Student: The target, a PaaI family thioesterase from Nonomuraea, is: MDPDQGTIEVAFEASDRFTNPVGVIQGGFLAAMLDDTLGPALVATLPAGQFAPTLDLHVQFLRPARPGRLVGRGRVVRRGRQVCFMSGELLGPDGEPVAVATATAHIQSIGP

The starting nanobody is: QVKLQESGGGLVQPGGSLRLSCASSVPISSLNWMGWYRQAPGKQRELVAGIRSSGIIMYADSVKGRFTISRDDAKNTVFLQMNSLTTEDTAVYYCNAGLLDGGTLNPYWGQGTQVTVSS

Predicted starting complex, target first:
Amino acid sequence: MDPDQGTIEVAFEASDRFTNPVGVIQGGFLAAMLDDTLGPALVATLPAGQFAPTLDLHVQFLRPARPGRLVGRGRVVRRGRQVCFMSGELLGPDGEPVAVATATAHIQSIGP
Amino acid sequence: QVKLQESGGGLVQPGGSLRLSCASSVPISSLNWMGWYRQAPGKQRELVAGIRSSGIIMYADSVKGRFTISRDDAKNTVFLQMNSLTTEDTAVYYCNAGLLDGGTLNPYWGQGTQVTVSS
């Protein structure tokens, strides 16, 4: 992980309890993994007392994903004063991309 | 209002182990995500590990194989077992949590617990 550039690489352990009956991980769980990748990439760039809830997460599902070890890679594309743009990808156990995402977050302060 | 309290930090020698706990004022079954970040002096805060209510577990690459996150819903507590510690693990460790809200991280943070790895 490179917190100075707002990048992240994280691993997920996905069991078969996340699958549909044909053994493919349901898209909602893949989206959650991407959200879990992009959020911490942004948090690493924020000063104490700030947080940034996600306003949107747009996910494209590229290939079926099977249980096993998945890897999320994410980065902050642009951090403005109030809005942050992020992008990321989720790699399946074979190392191939199974989903990609973009996201927008609203930078807020924890109130007085 | 979610209040989080960390415990279990301390001084440990390289190669040693510590177990951090994060107690929640609300049932952790009602939280979408709980996790651990750490911040060393002069450095940015970084993710260590996280667990979702769905059972999805994640680890930063820097701690893979050495740290284990787990939850005990009956105790309203999330744990971080830290093994094979090195001086690079020295930091304040913060518990973080979010409510179920469709994928948005929530801003609940504990006050932090110091972990110091030195001989």

Where do they meet?

Tutor: With each chain numbered sequentially, binder Arg52 in CDR2 forms salt bridges with the target's helical Asp35 and Asp36. Binder Ile56 and Met58 lie against a hydrophobic patch around target Phe12, while the nanobody's framework covers target Pro40 and Val43. In CDR3, Pro107 meets target Phe51. All structures and outcomes here are model predictions, so experiments might disagree.

Student: The starting nanobody is our reference. Estimate how its substitutions Arg52Met, Tyr59Leu and Pro107Phe together affect binding.

Tutor: They likely impair it greatly, and no reliable complex emerges. Methionine cannot make Arg52's salt bridges, a plausible cause, but the accompanying substitutions may contribute.

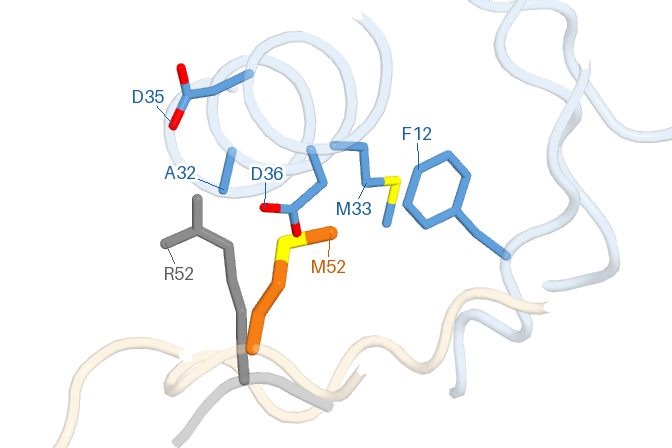
Arg52Met overlaid on the earlier pose near target Asp35 and Asp36, with the old side chain gray, the new orange and target residues blue. Throughout, dashed lines are the polar contacts of just the one model drawn; the text follows the consensus of the predictions, so the two can differ.

Student: Tell me plainly whether Trp33Arg, in CDR1, helps or harms.

Tutor: It helps, the model predicts. Tryptophan only grazes target Asp36, whereas arginine pairs with both Asp35 and Asp36, adding positive charge that suits this acidic spot. This design becomes the reference.

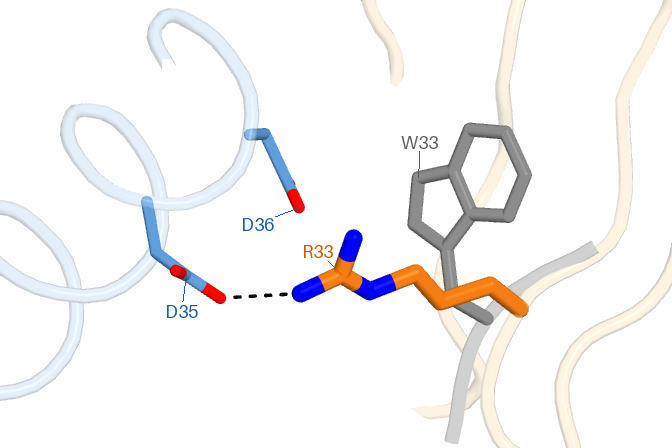
Trp33Arg with target Asp35 and Asp36.

Student: Any binding penalty from Arg52His, Gly55Thr and Asn106Ser?

Tutor: Yes, a large predicted one, with the binder's placement uncertain. Histidine is shorter than arginine and mostly uncharged, so it probably serves the target aspartates poorly, though its effect isn't isolated.

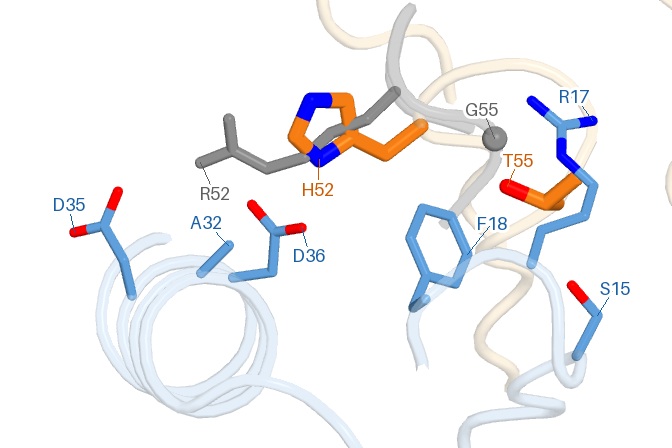
Arg52His and Gly55Thr near target Arg17, Phe18, Asp35 and Asp36.

Student: In which direction does Arg33Thr push binding?

Tutor: Sharply downward in the prediction, leaving no dependable pose. Short, neutral threonine cannot reproduce the salt bridges to target Asp35 and Asp36.

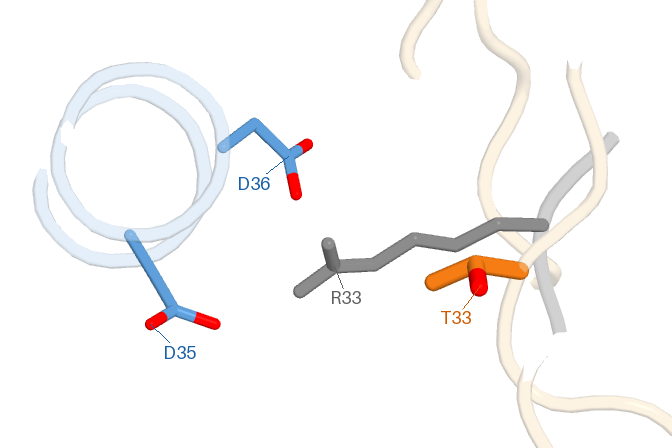
Arg33Thr with target Asp35 and Asp36.

Student: Estimate the effect of Ser54Asp in CDR2.

Tutor: It likely impairs binding severely. Serine brushes target Arg17, Phe18 and Phe29. Aspartate rests against Phe29, and binder Arg52 loses its bridge to target Asp35. Negative charge may be unwelcome beside an aromatic ring and an acidic patch.

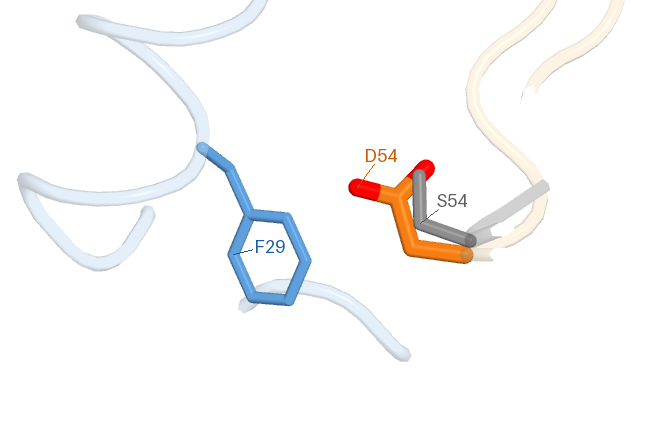
Ser54Asp with target Phe29.

Student: Do Ser54Arg, Gly55Val and Ile56Lys help or harm?

Tutor: They are predicted to harm it badly, with no convincing arrangement found. Ile56 normally nestles among target Phe12, Phe18, Phe29 and Met33, where charged lysine should fit poorly, but any of these substitutions could matter.

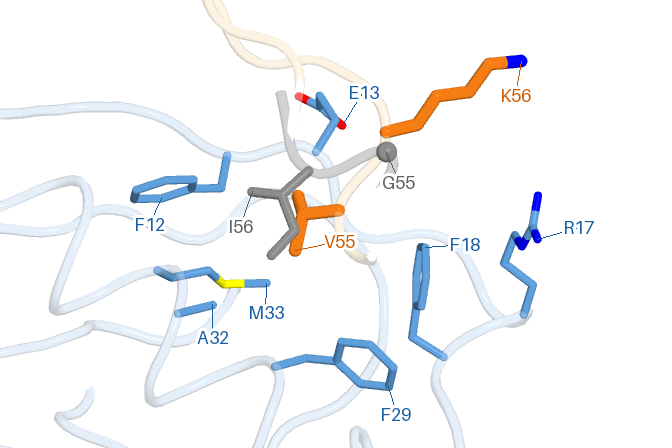
Ile56Lys and Gly55Val near target Phe12, Phe18, Phe29 and Met33.

Student: Is there a penalty for Arg52Asn, Thr104Leu and Pro107Leu?

Tutor: Yes, a heavy computed penalty, and the pose is unresolved. Asparagine removes the charge facing the target aspartates, while both leucines replace CDR3 residues touching target Phe51. Their shares cannot be separated.

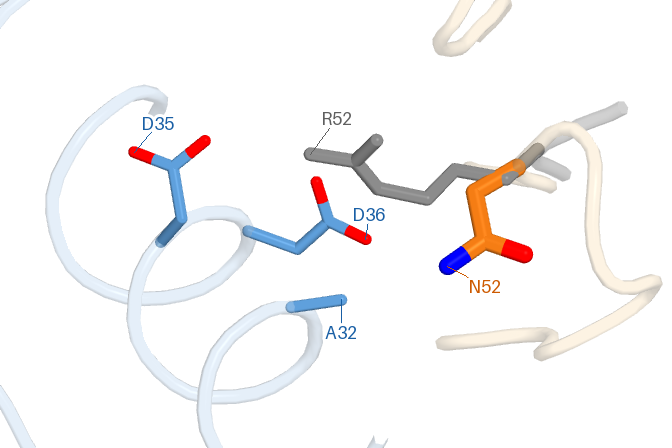
Arg52Asn near target Ala32, Asp35 and Asp36.

Student: Which way do Arg33Asn, Ser54Val and Ile57Tyr move binding?

Tutor: Far downward, by prediction, without a trustworthy complex. Ser54 and Ile57 touch the target only lightly in the reference, so losing Arg33's salt bridges is one suspect.

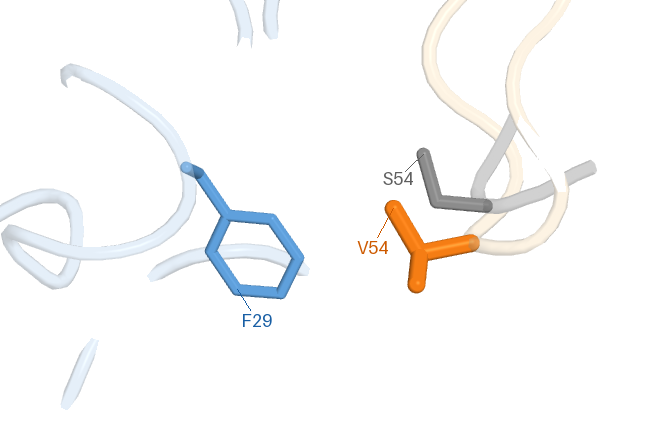
Ser54Val near target Phe29.

Student: What is your estimate for Arg33Asn alone?

Tutor: It likely impairs binding greatly, again with no settled pose, so it suffices without the other substitutions. Since neutral tryptophan does give a complex, both asparagine and threonine may lack bulk as well as charge.

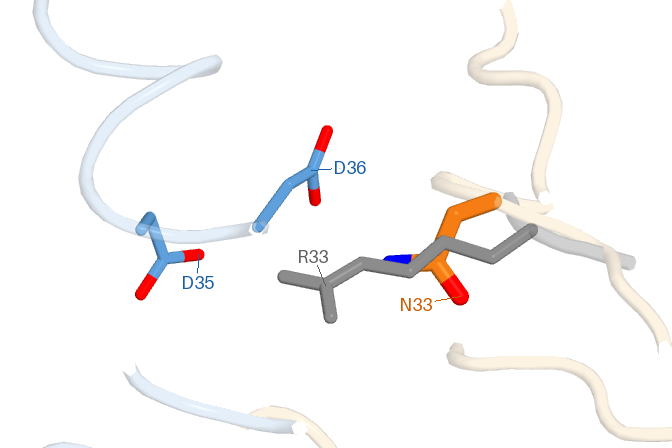
Arg33Asn with target Asp35 and Asp36.

Student: Plainly, does Met58Phe in CDR2 help or harm?

Tutor: It is expected to help. Phenylalanine keeps methionine's contacts with target Phe12 and Asp36 and reaches Val10, which binder Leu47 now touches too. The broad ring probably covers this hydrophobic strand better. This design, carrying Arg33 and Phe58, is the new reference.

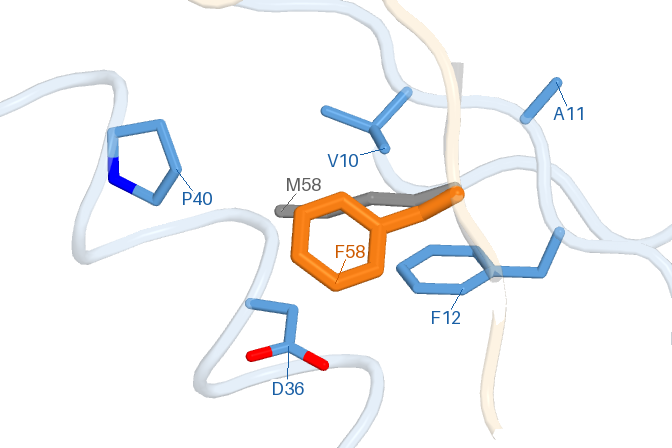
Met58Phe with target Val10, Phe12 and Asp36.

Student: Any penalty from Gly55Phe?

Tutor: Yes, a large one in the model. Both residues merely skim target Arg17 and Phe18, so contacts don't explain it. Perhaps the CDR2 turn needs glycine's backbone freedom.

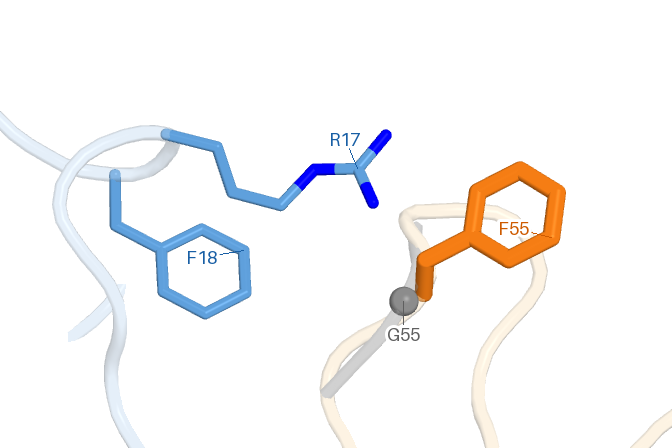
Gly55Phe with target Arg17 and Phe18.

Student: Where do Ser54Tyr, Phe58Arg and Thr104Ser push binding?

Tutor: Steeply downward, the model suggests, and it cannot place the binder with confidence. Arginine puts charge where Phe58 covers target Val10 and Phe12, a probable mismatch, although the other substitutions may add to the loss.

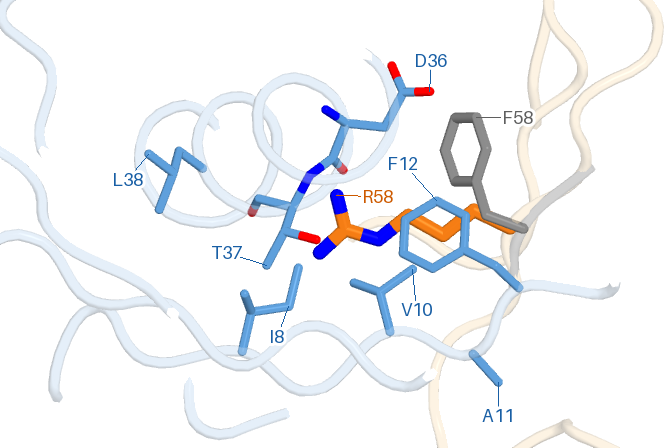
Phe58Arg overlaid on the earlier pose near target Val10, Phe12 and Asp36.

Student: Estimate what Pro107Ala does.

Tutor: It likely impairs binding. Proline sits against target Phe51 and Ile110, whereas alanine makes no lasting contact, and binder Thr104 loses touch with target Pro53. The ring may both supply surface and brace CDR3.

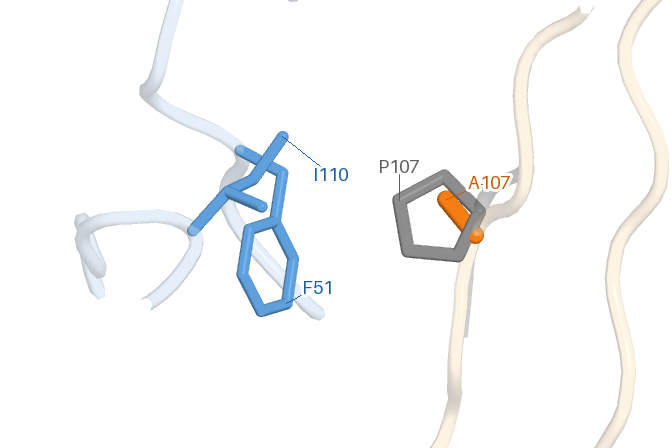
Pro107Ala with target Phe51 and Ile110.

Student: Does Ser54Tyr by itself help or harm?

Tutor: It harms predicted binding, though less than aspartate does. Tyrosine trades serine's light touches for packing against target Phe29. Both replacements gain that contact yet fare worse, suggesting that this position prefers a small residue.

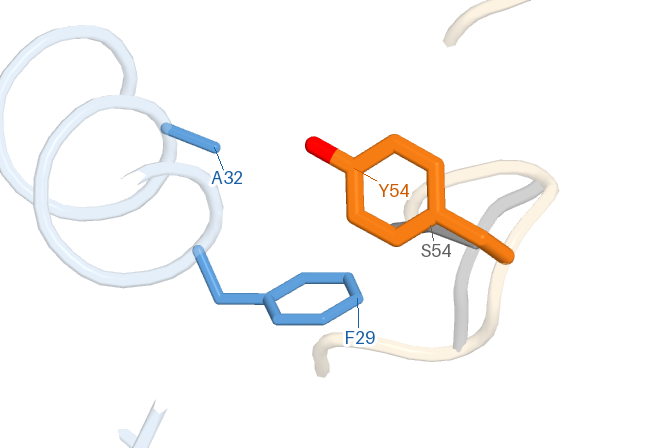
Ser54Tyr with target Phe29 and Ala32.

Student: Any binding penalty from Ile56Leu?

Tutor: None to speak of is predicted, and no bonus either. Leucine retains target Phe12 and Phe18 and exchanges Phe29 for Met33, while binder Ile57 gains a backbone hydrogen bond to target Glu13. The patch seems to accept either shape. The reference keeps isoleucine.

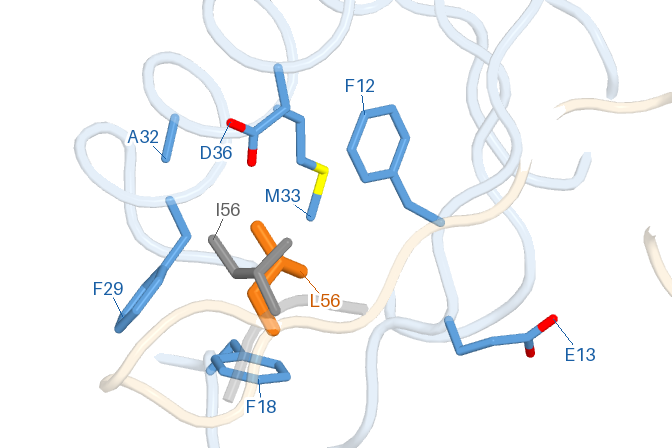
Ile56Leu among target Phe12, Phe18, Phe29 and Met33.

Student: In which direction does Leu105Ile, in CDR3, push binding?

Tutor: Nowhere much; computed binding stays put, and so does the reference. Each side chain scarcely reaches target Phe51, so the interface changes little.

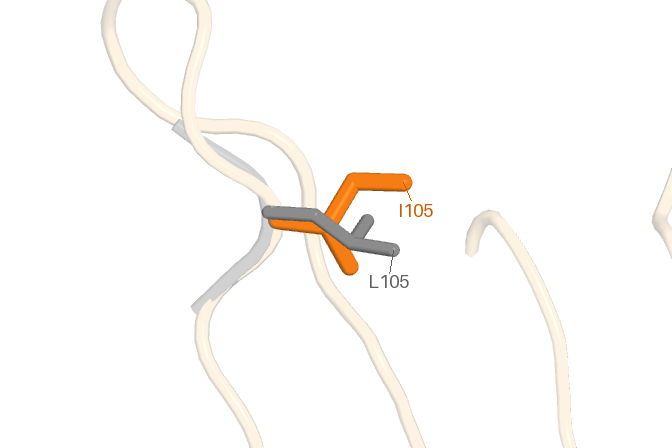
Leu105Ile, with no target residue close enough to draw.

Student: Estimate the combined effect of Leu100Arg, Gly102Arg and Leu105Val.

Tutor: They likely improve binding. Where leucine only grazes target Phe51, valine settles among target Leu42, Val43, Leu46, Phe51 and Ala52, although binder Asp61 loses some packing against target Glu9. Positions 100 and 102 make no persistent target contact before or after. Valine's hydrophobic burial is an appealing explanation, but the arginines could reshape the loop, so none earns sole credit. This design becomes the reference.

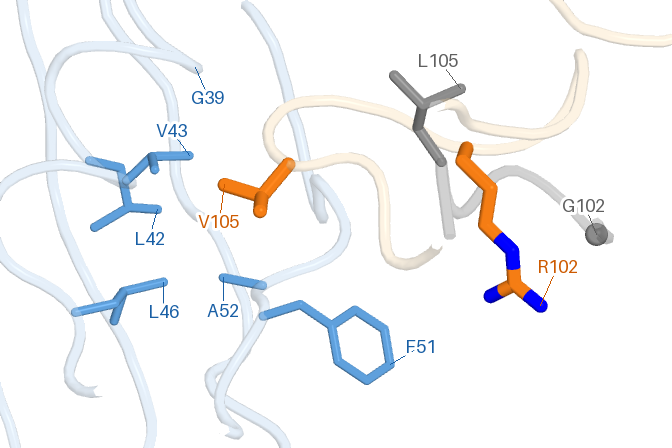
Leu105Val and Gly102Arg, with the old binder overlaid on the new pose, and target Leu42, Val43, Leu46, Phe51 and Ala52.

Student: Which design is best overall?

Tutor: That one, combining Trp33Arg, Met58Phe, Leu100Arg, Gly102Arg and Leu105Val. Its interface is confidently modelled, and its predicted binding is far better than the start's.

Its sequence is: QVKLQESGGGLVQPGGSLRLSCASSVPISSLNRMGWYRQAPGKQRELVAGIRSSGIIFYADSVKGRFTISRDDAKNTVFLQMNSLTTEDTAVYYCNAGLRDRGTVNPYWGQGTQVTVSS

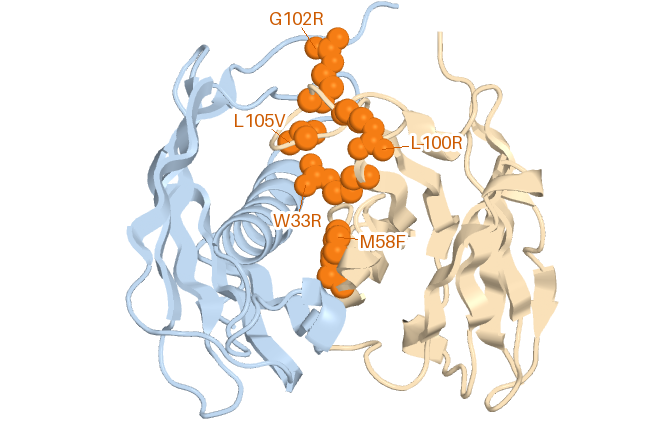
The whole final complex, with the target pale blue, the binder pale orange and side chains that differ from the start as orange spheres.

Student: What does this target want from a binder?

Tutor: The predictions favor long, positive side chains at binder positions 33 and 52, facing target Asp35 and Asp36. The evidence is firmer for 33, since 52 never changes alone. Beside them, they favor isoleucine or leucine at 56 and phenylalanine at 58, covering the hydrophobic patch around target Phe12.

In CDR3, they favor Pro107 against target Phe51, and Val105 in the neighboring hydrophobic pocket, at least alongside Arg100 and Arg102. Binder Thr104 adds hydrogen bonds to target Thr54, while framework Tyr37, Leu47 and Trp109 cover the surface around target Pro40 and Val43.

They disfavor short neutral residues at 33, acidic or bulky ones at 54, a large ring replacing Gly55, and alanine at 107. Charge at 56 or 58 also looks risky, though that evidence comes only from combined substitutions.